Nanobody mutations against a barstar domain-containing protein

The target was a barstar (barnase inhibitor) domain-containing protein from Bacteroidaceae, possibly a single domain of it.

Target sequence: MIMDDFKIDIFEQETGNSFPLFYTLNKKETCNLYNHFCDKMNIKELHVSSFELFQRKGVPLNDFNALNEEFKFMNLLSFLKVNCDFIFINWDNFQTIDKMCTQDFSNYFYDIWFPSSDDILLFSFYMDFIIMIRHDGVIYYIK

Starting nanobody, numbered sequentially along the chain: EVQLVESGGGVVQPGGSLRLSCVASRIDFEYNRIAWYRQTPGNQRDWLATIKFRGIKNYADSVKGRFTVSRDNAKNTVYLQMNSLRPEDTALYYCRDLNRGYWGQGTLVTVSS

Here is the predicted structure of the unmutated complex.
């Protein structure tokens, strides 16, 4: 699950619609993506949080902020010249990863990423790109 | 942690109005999703209204047109303006920080002749 039932319940309560489809990775799948991440970052294993590491090594993207009124996730991908049919969401140090249609993630972005609360890493399956969106809307990337 | 304190409850006649306040203790309050709920004895808490980032608002059908949620970020306060009150609006009213799931202690509203 992207979150516990809390975010799903809020969405359905407020909109009357079903939450967009997603898949929570199992431990084997999560381990595979962790290994892809370590390879991409040129490390053997994490010794700090994935968010802390990414803030050190990632490129800050000053032209975008997820709190801006005009922000659309698909526009960020277009600006970075990257694309994927499915986006992977790492909520923590590769303990919980959700997969969903990239267009749905963009359409429902603020029902998934809560400002002031959520730090997330976002990536394609083979880590063609990695994007961090920090809880204050600051964005880092590597491609 | 978020701490939430509701106030403004009281006794009012049918057709009357009240404004409830929810004061929060977080410096990043401006971006949090805050909701109002109410509860009658023996029942689950019913969602009433949410105010979100950018001032986006949602209302339950039962209160749409009668209740208005608003936010004053300078005071870290969310308001529920309740108009055209009915006896069935009698309940304990809670605010909730939906970013973290924290509840206030509630404020009682009684609508009676």
């Amino acid at each position: 699950m992207i979150m516990d039932d809390f975010k799903i319940d809020i969405f359905e309560q407020e909109t009357g619609n079903s939450f967009p489809l997603f898949y929570t990775l199992n431990k084997k799948e999560t381990c595979n993506l962790y290994n892809h991440f370590c390879d991409k970052m040129n490390i053997k294993e994490l010794h700090v949080s994935s968010f802390e590491l990414f803030q050190r090594k990632g490129v800050p993207l000053n032209d975008f902020n997820a709190l801006n009124e005009e922000f659309k996730f698909m526009n960020l991908l277009s600006f970075l010249k990257v694309n994927c049919d499915f986006i992977f969401i790492n909520w923590d140090n590769f303990q919980t990863i959700d997969k969903m249609c990239t267009q749905d993630f963009s359409n429902y972005f603020y029902d998934i990423w809560f400002p002031s609360s959520d730090d997330i890493l976002l990536f394609s399956f083979y880590m063609d790109f990695i994007i961090m969106i920090r809880h204050d809307g600051v964005i880092y990337y590597i491609k | 942690e978020v701490q939430l304190v509701e106030s403004g409850g009281g006794v009012v006649q049918p057709g009357g109005s009240l404004r409830l306040s929810c004061v929060a203790s977080r410096i990043d309050f401006e971006y949090n999703r805050i909701a109002w709920y109410r509860q009658t004895p023996g029942n689950q808490r019913d969602w009433l209204a949410t105010i979100k980032f950018r001032g986006i608002k949602n209302y339950a059908d039962s209160v749409k047109g009668r209740f208005t949620v608003s936010r004053d970020n300078a005071k870290n306060t969310v308001y529920l303006q309740m108009n055209s009150l009915r006896p069935e609006d009698t309940a304990l009213y809670y605010c909730r920080d939906l970013n973290r799931g924290y509840w206030g202690q509630g404020t009682l509203v009684t609508v009676s002749s």

All structures and binding effects described here were computed, and none was measured.

Step 1. Y31W, in CDR1, was predicted to weaken binding. Tryptophan lay against target L67 and P115 just as tyrosine had, so the larger ring found no new partner. Binder Y37 lost its hydrogen bond to target Q13, and binder N99 traded its side-chain bonds to target S116 and S117 for a backbone bond to S117. The extra bulk may have shifted the nanobody, and tyrosine was kept.

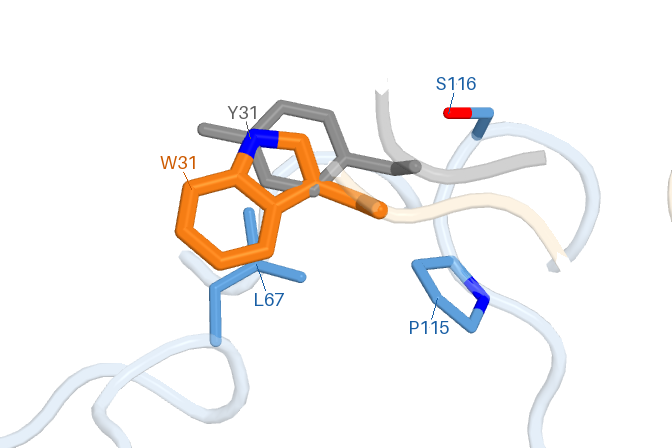
Y31W near target L67, P115 and S116, with the old side chain in gray, the new one in orange and target residues in blue. Dashes in these pictures mark polar contacts in a single prediction; the discussion ignores those that don't recur across predictions.

Step 2. F53V, in CDR2, was expected to reduce affinity sharply. The phenylalanine had rested against target L67, Y110 and P115, and with valine the complex could not be modelled reliably. A short, branched side chain probably could not span this hydrophobic patch. The starting design remained the best so far.

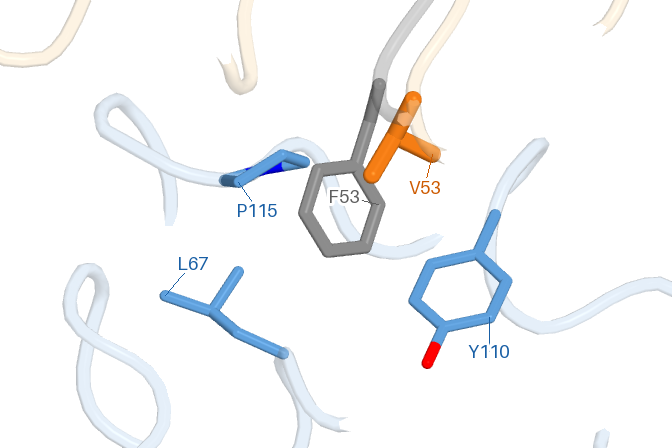
F53V with target L67, Y110 and P115.

Step 3. K52V, also in CDR2, was predicted to be deleterious and was dropped. Lysine had formed a salt bridge with target E14, whereas valine made no lasting contact. Binder N58 gained a hydrogen bond to E14, but several contacts elsewhere disappeared, including that of binder R33 with target F114. Removing a positive charge beside an acidic surface was a plausible cause.

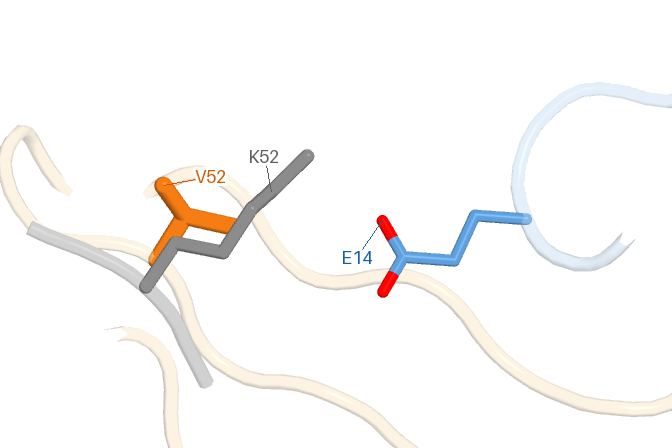
K52V beside target E14.

Step 4. K52R was predicted to improve binding. The salt bridge from this position moved from target E14 to target D111, while binder R33 gained contact with target I10 and binder L98 left target F6. Arginine preserves the charge but carries it on a longer side chain with a broad guanidinium group, which may have suited this acidic region better. The variant became the best design so far.

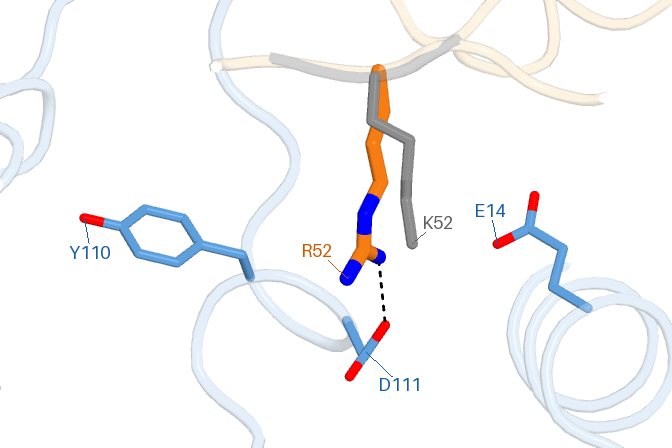
K52R with target E14, Y110 and D111.

Step 5. Together, T50N/L98V were predicted to impair binding severely and were discarded. In CDR2, T50 had both hydrogen-bonded to and pressed against target E14; in CDR3, L98 had touched target I10. The variant had no dependable bound structure. Either the altered polar group or the shorter hydrophobic side chain could have been responsible.

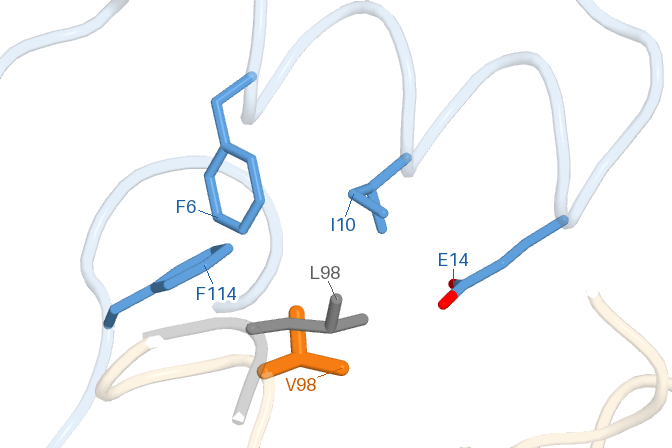
L98V with target F6, I10, E14 and F114.

Step 6. A large loss of affinity was expected for R54T/L98P. In CDR2, R54 had hydrogen-bonded to the backbone of target N68 and E69 and to target Y110, while also lying against E69 and Y110. Threonine has far less reach, and proline, replacing the leucine that met target I10, could have distorted CDR3. The binding mode became uncertain, leaving these explanations unresolved, and neither mutation was kept.

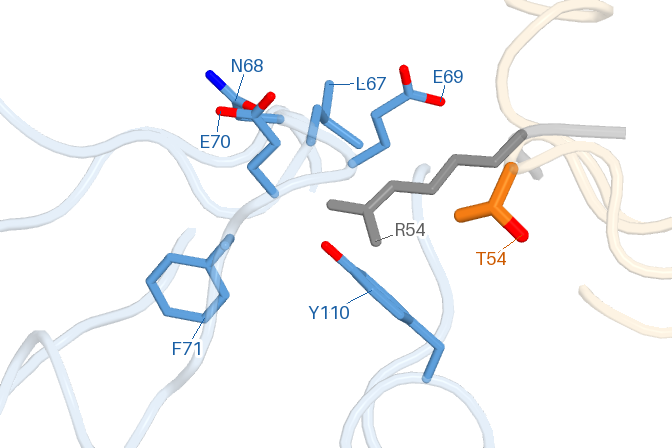
R54T near target L67, N68, E69 and Y110.

Step 7. R52Q/N99D was predicted to be strongly deleterious and was set aside. Binder R52 had paired with target D111, and N99, in CDR3, had hydrogen-bonded to target S116, S117 and the backbone of P115. No credible complex emerged. The pair removed a positive charge and added a negative one near an acidic surface, and aspartate cannot donate hydrogen bonds as asparagine does, but these effects could not be separated.

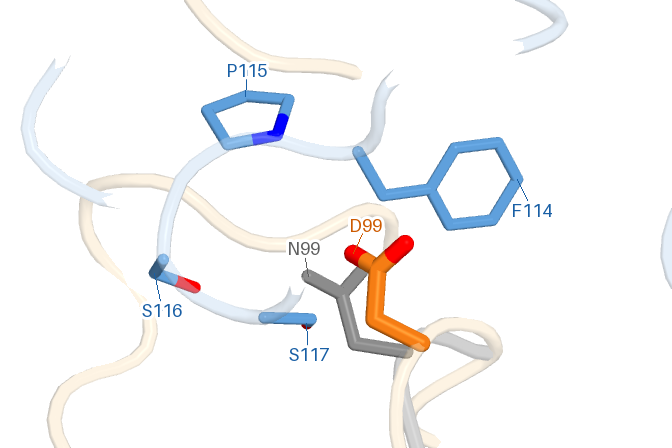
N99D, with the variant laid onto the earlier design's pose, beside target F114, P115, S116 and S117.

Step 8. N58R/L98V was predicted to weaken binding greatly. In CDR2, N58 had rested on target E14, but arginine only grazed E14 and T15, forming no salt bridge despite its charge. Valine met target F6 instead of I10. Binder N99 also exchanged its side-chain bonds to target S116 and S117 for a backbone bond to S117. The pair appeared to loosen the fit and was not retained.

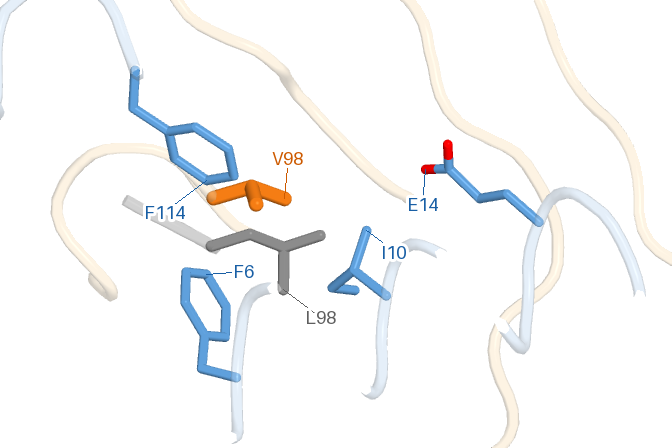
L98V near target F6, I10, E14 and F114.

Step 9. On its own, T50I was expected to reduce affinity drastically, and the nanobody could no longer be placed with confidence. Isoleucine shares the branching of threonine but is larger and lacks the hydroxyl that bonded to target E14. A hydrocarbon crowded against that carboxylate would probably be unfavorable. Threonine stayed.

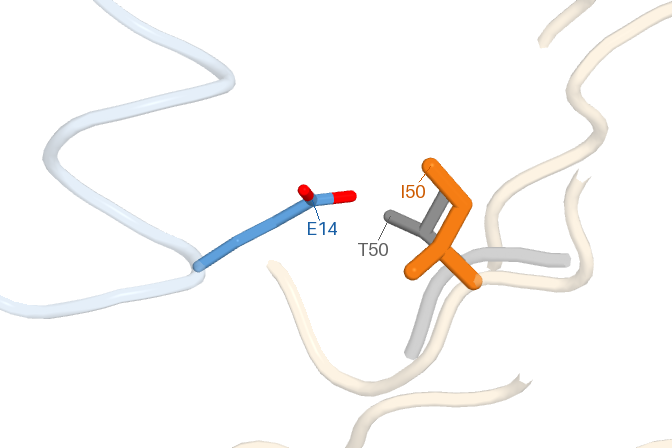
T50I beside target E14.

Step 10. R96S, in CDR3, was predicted to be neutral. Arginine had lain against target F6, while serine had no persistent partner, and binder Y31 lost touch with target P115. Those contacts apparently contributed little in this design. The K52R variant remained the best design so far.

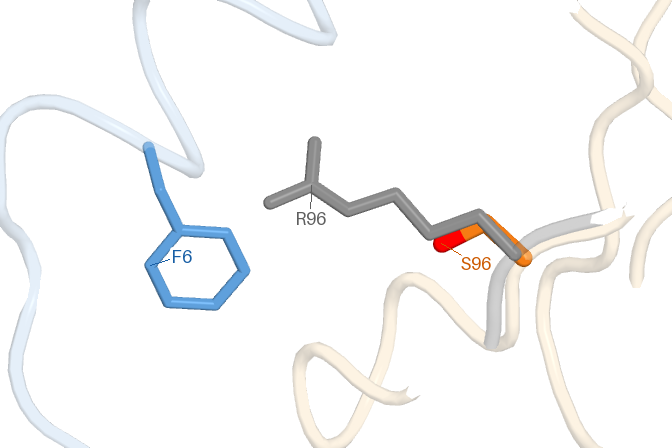
R96S beside target F6.

Step 11. For T50R/R54K, the prediction was severely impaired binding, with no trustworthy bound arrangement. Arginine could in principle pair with target E14, but may have been too long for the space T50 occupied. Lysine kept the charge of R54 without the guanidinium that could bond around target N68, E69 and Y110. Step 9 made position 50 a suspect without clearing position 54, and both mutations were dropped.

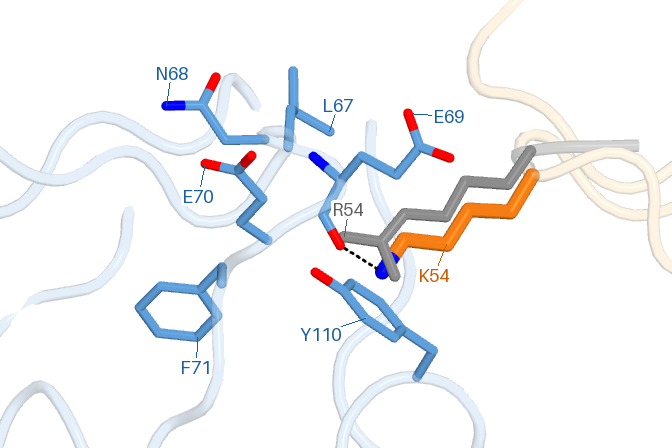
R54K near target L67, N68, E69 and Y110.

Step 12. Y31L/R54L was predicted to strengthen binding. L31 kept the contact with target L67 and touched S116 in place of P115. L54 gave up all the hydrogen bonds of arginine and simply lay against target E69, showing that those bonds were dispensable in this combination. Compact nonpolar side chains may have fitted these target loops more easily, although neither mutation was tested alone. Both entered the best design so far.

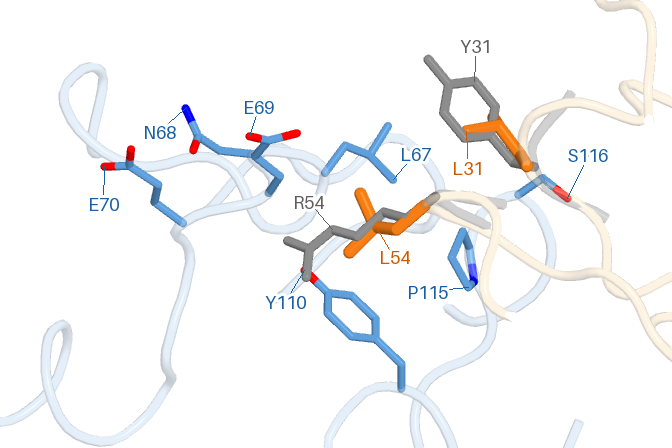
Y31L/R54L with target L67, E69, Y110, P115 and S116.

Step 13. K57T/N58Y/L98Y/R100F was expected to enhance affinity. In CDR2, position 57 made no stable contact before or after, and Y58 rested on target E14 as asparagine had. In CDR3, Y98 covered target F6 as well as I10, and F100 lay against target S116 and S117, where arginine had only brushed S116. Broader coverage by aromatic rings was a plausible explanation, but the credit belonged to the group, which was carried forward whole.

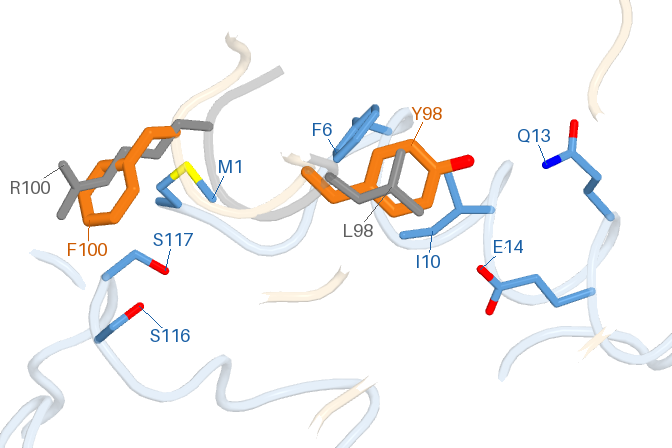
L98Y/R100F with target F6, I10, S116 and S117.

Step 14. N32D/F53L/L54I/Y58W was predicted to be highly deleterious and was rejected. Binder N32, in CDR1, had hydrogen-bonded to target S116; F53 had contacted target L67, Y110 and P115; L54 had by now settled against target E69 and Y110; and Y58 had met target E14. The variant yielded no reliable complex. Losing the ring at position 53 echoed step 2, but any of the mutations could have contributed.

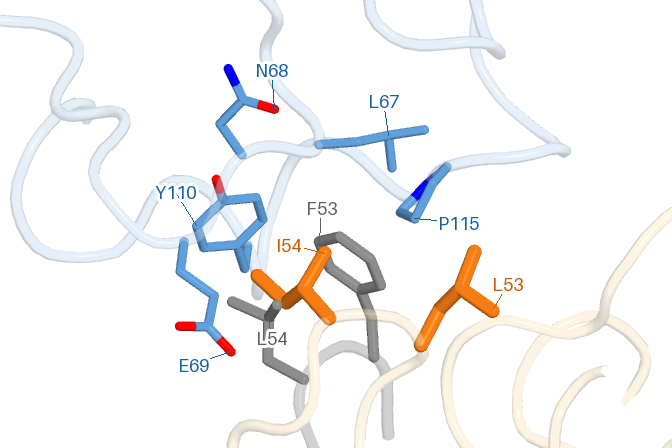
F53L/L54I near target L67, E69, Y110 and P115.

Step 15. F29V/G55S, in CDR1 and CDR2 respectively, was predicted to be beneficial and gave the new best design so far. Neither position held a steady contact with the target before or after. Binder N99 gained packing against target S117, but binder R52 lost its salt bridge to target D111, binder L31 a recently regained contact with target P115, and binder F100 its contact with target S116. The contacts did not explain the gain, which may have arisen from loop conformation.

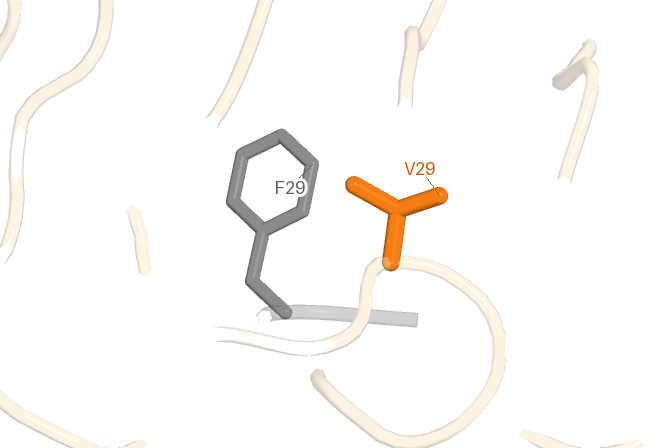
F29V, with no target residue close enough to be drawn.

Step 16. R33K, in CDR1, was expected to leave affinity essentially unchanged. Arginine had formed salt bridges with target E14 and D111, bonded to the backbone of target Y110 and touched target F114. Lysine kept the E14 bridge and lay against target I10 instead, suggesting that a positive charge near E14 sufficed. With no advantage predicted for lysine, arginine was retained.

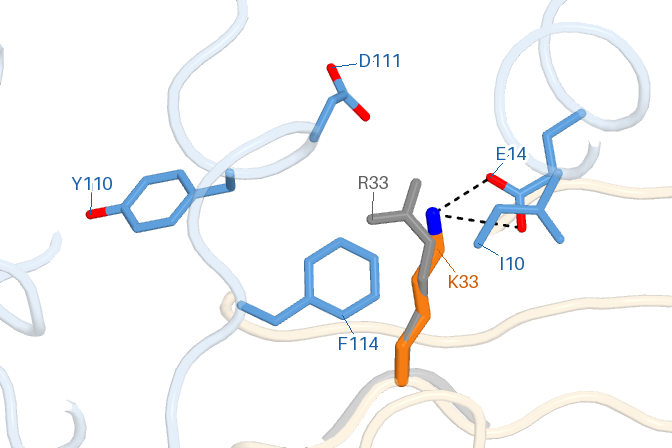
R33K with target I10, E14, Y110, D111 and F114.

Step 17. T50Y was predicted to weaken binding substantially and was not adopted. Tyrosine still hydrogen-bonded to and pressed against target E14, and the only contact lost was between binder N99 and target S117, too little to account readily for the result. Since every replacement tried at position 50 was larger than threonine, limited space seemed a likely constraint.

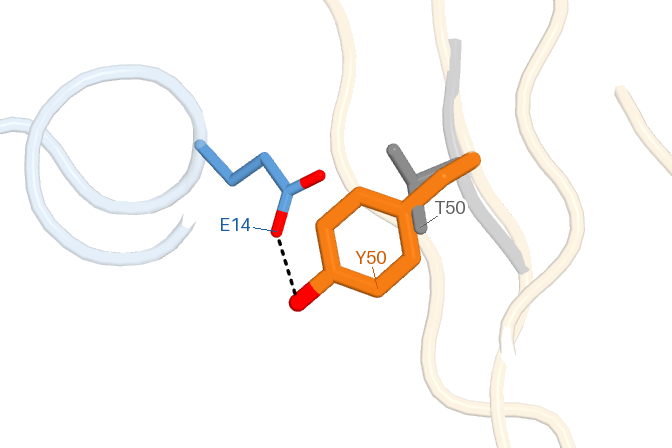
T50Y beside target E14.

The best design overall came from step 15 and was predicted to bind far more strongly than the start, with a confidently modelled interface. It carried F29V/Y31L/K52R/R54L/G55S/K57T/N58Y/L98Y/R100F.

Final sequence: EVQLVESGGGVVQPGGSLRLSCVASRIDVELNRIAWYRQTPGNQRDWLATIRFLSITYYADSVKGRFTVSRDNAKNTVYLQMNSLRPEDTALYYCRDYNFGYWGQGTLVTVSS

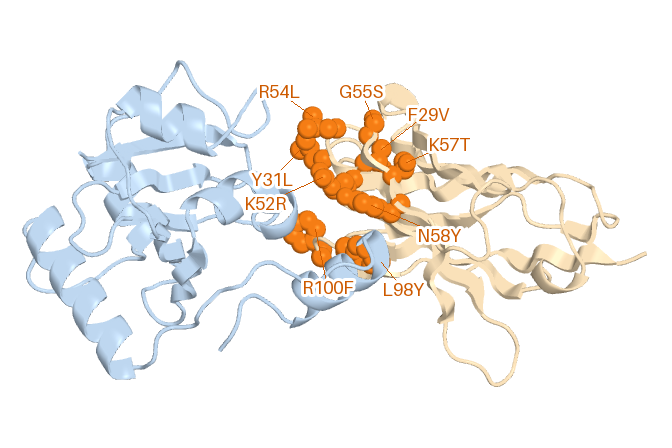
The final complex, with the target in pale blue, the binder in pale orange and side chains that differ from the start as orange spheres.

Around the helical target residue E14, the predictions favored a small hydroxyl-bearing threonine at binder position 50 and a positive charge at 33, with binder W47 and Y58 packed alongside. Arginine was preferred at binder position 52, although its salt bridge did not persist. The target patch of L67, Y110 and P115 favored an aromatic ring at binder position 53, flanked by leucines at 31 and 54, which were supported only as a pair.

Along the target loop from P115 to S117, the favored design kept neutral, hydrogen-bonding asparagines at binder positions 32 and 99. It also placed binder Y98 over target F6 and I10 and binder F100 against target S117, both introduced within a larger group. Binder position 96 tolerated a small side chain.

The predictions argued most clearly against larger residues at binder position 50, loss of the ring at 53, valine at 52 and tryptophan at 31. Aspartate at 32 or 99 and valine or proline at 98 also warranted caution, though they appeared only in combination with other mutations.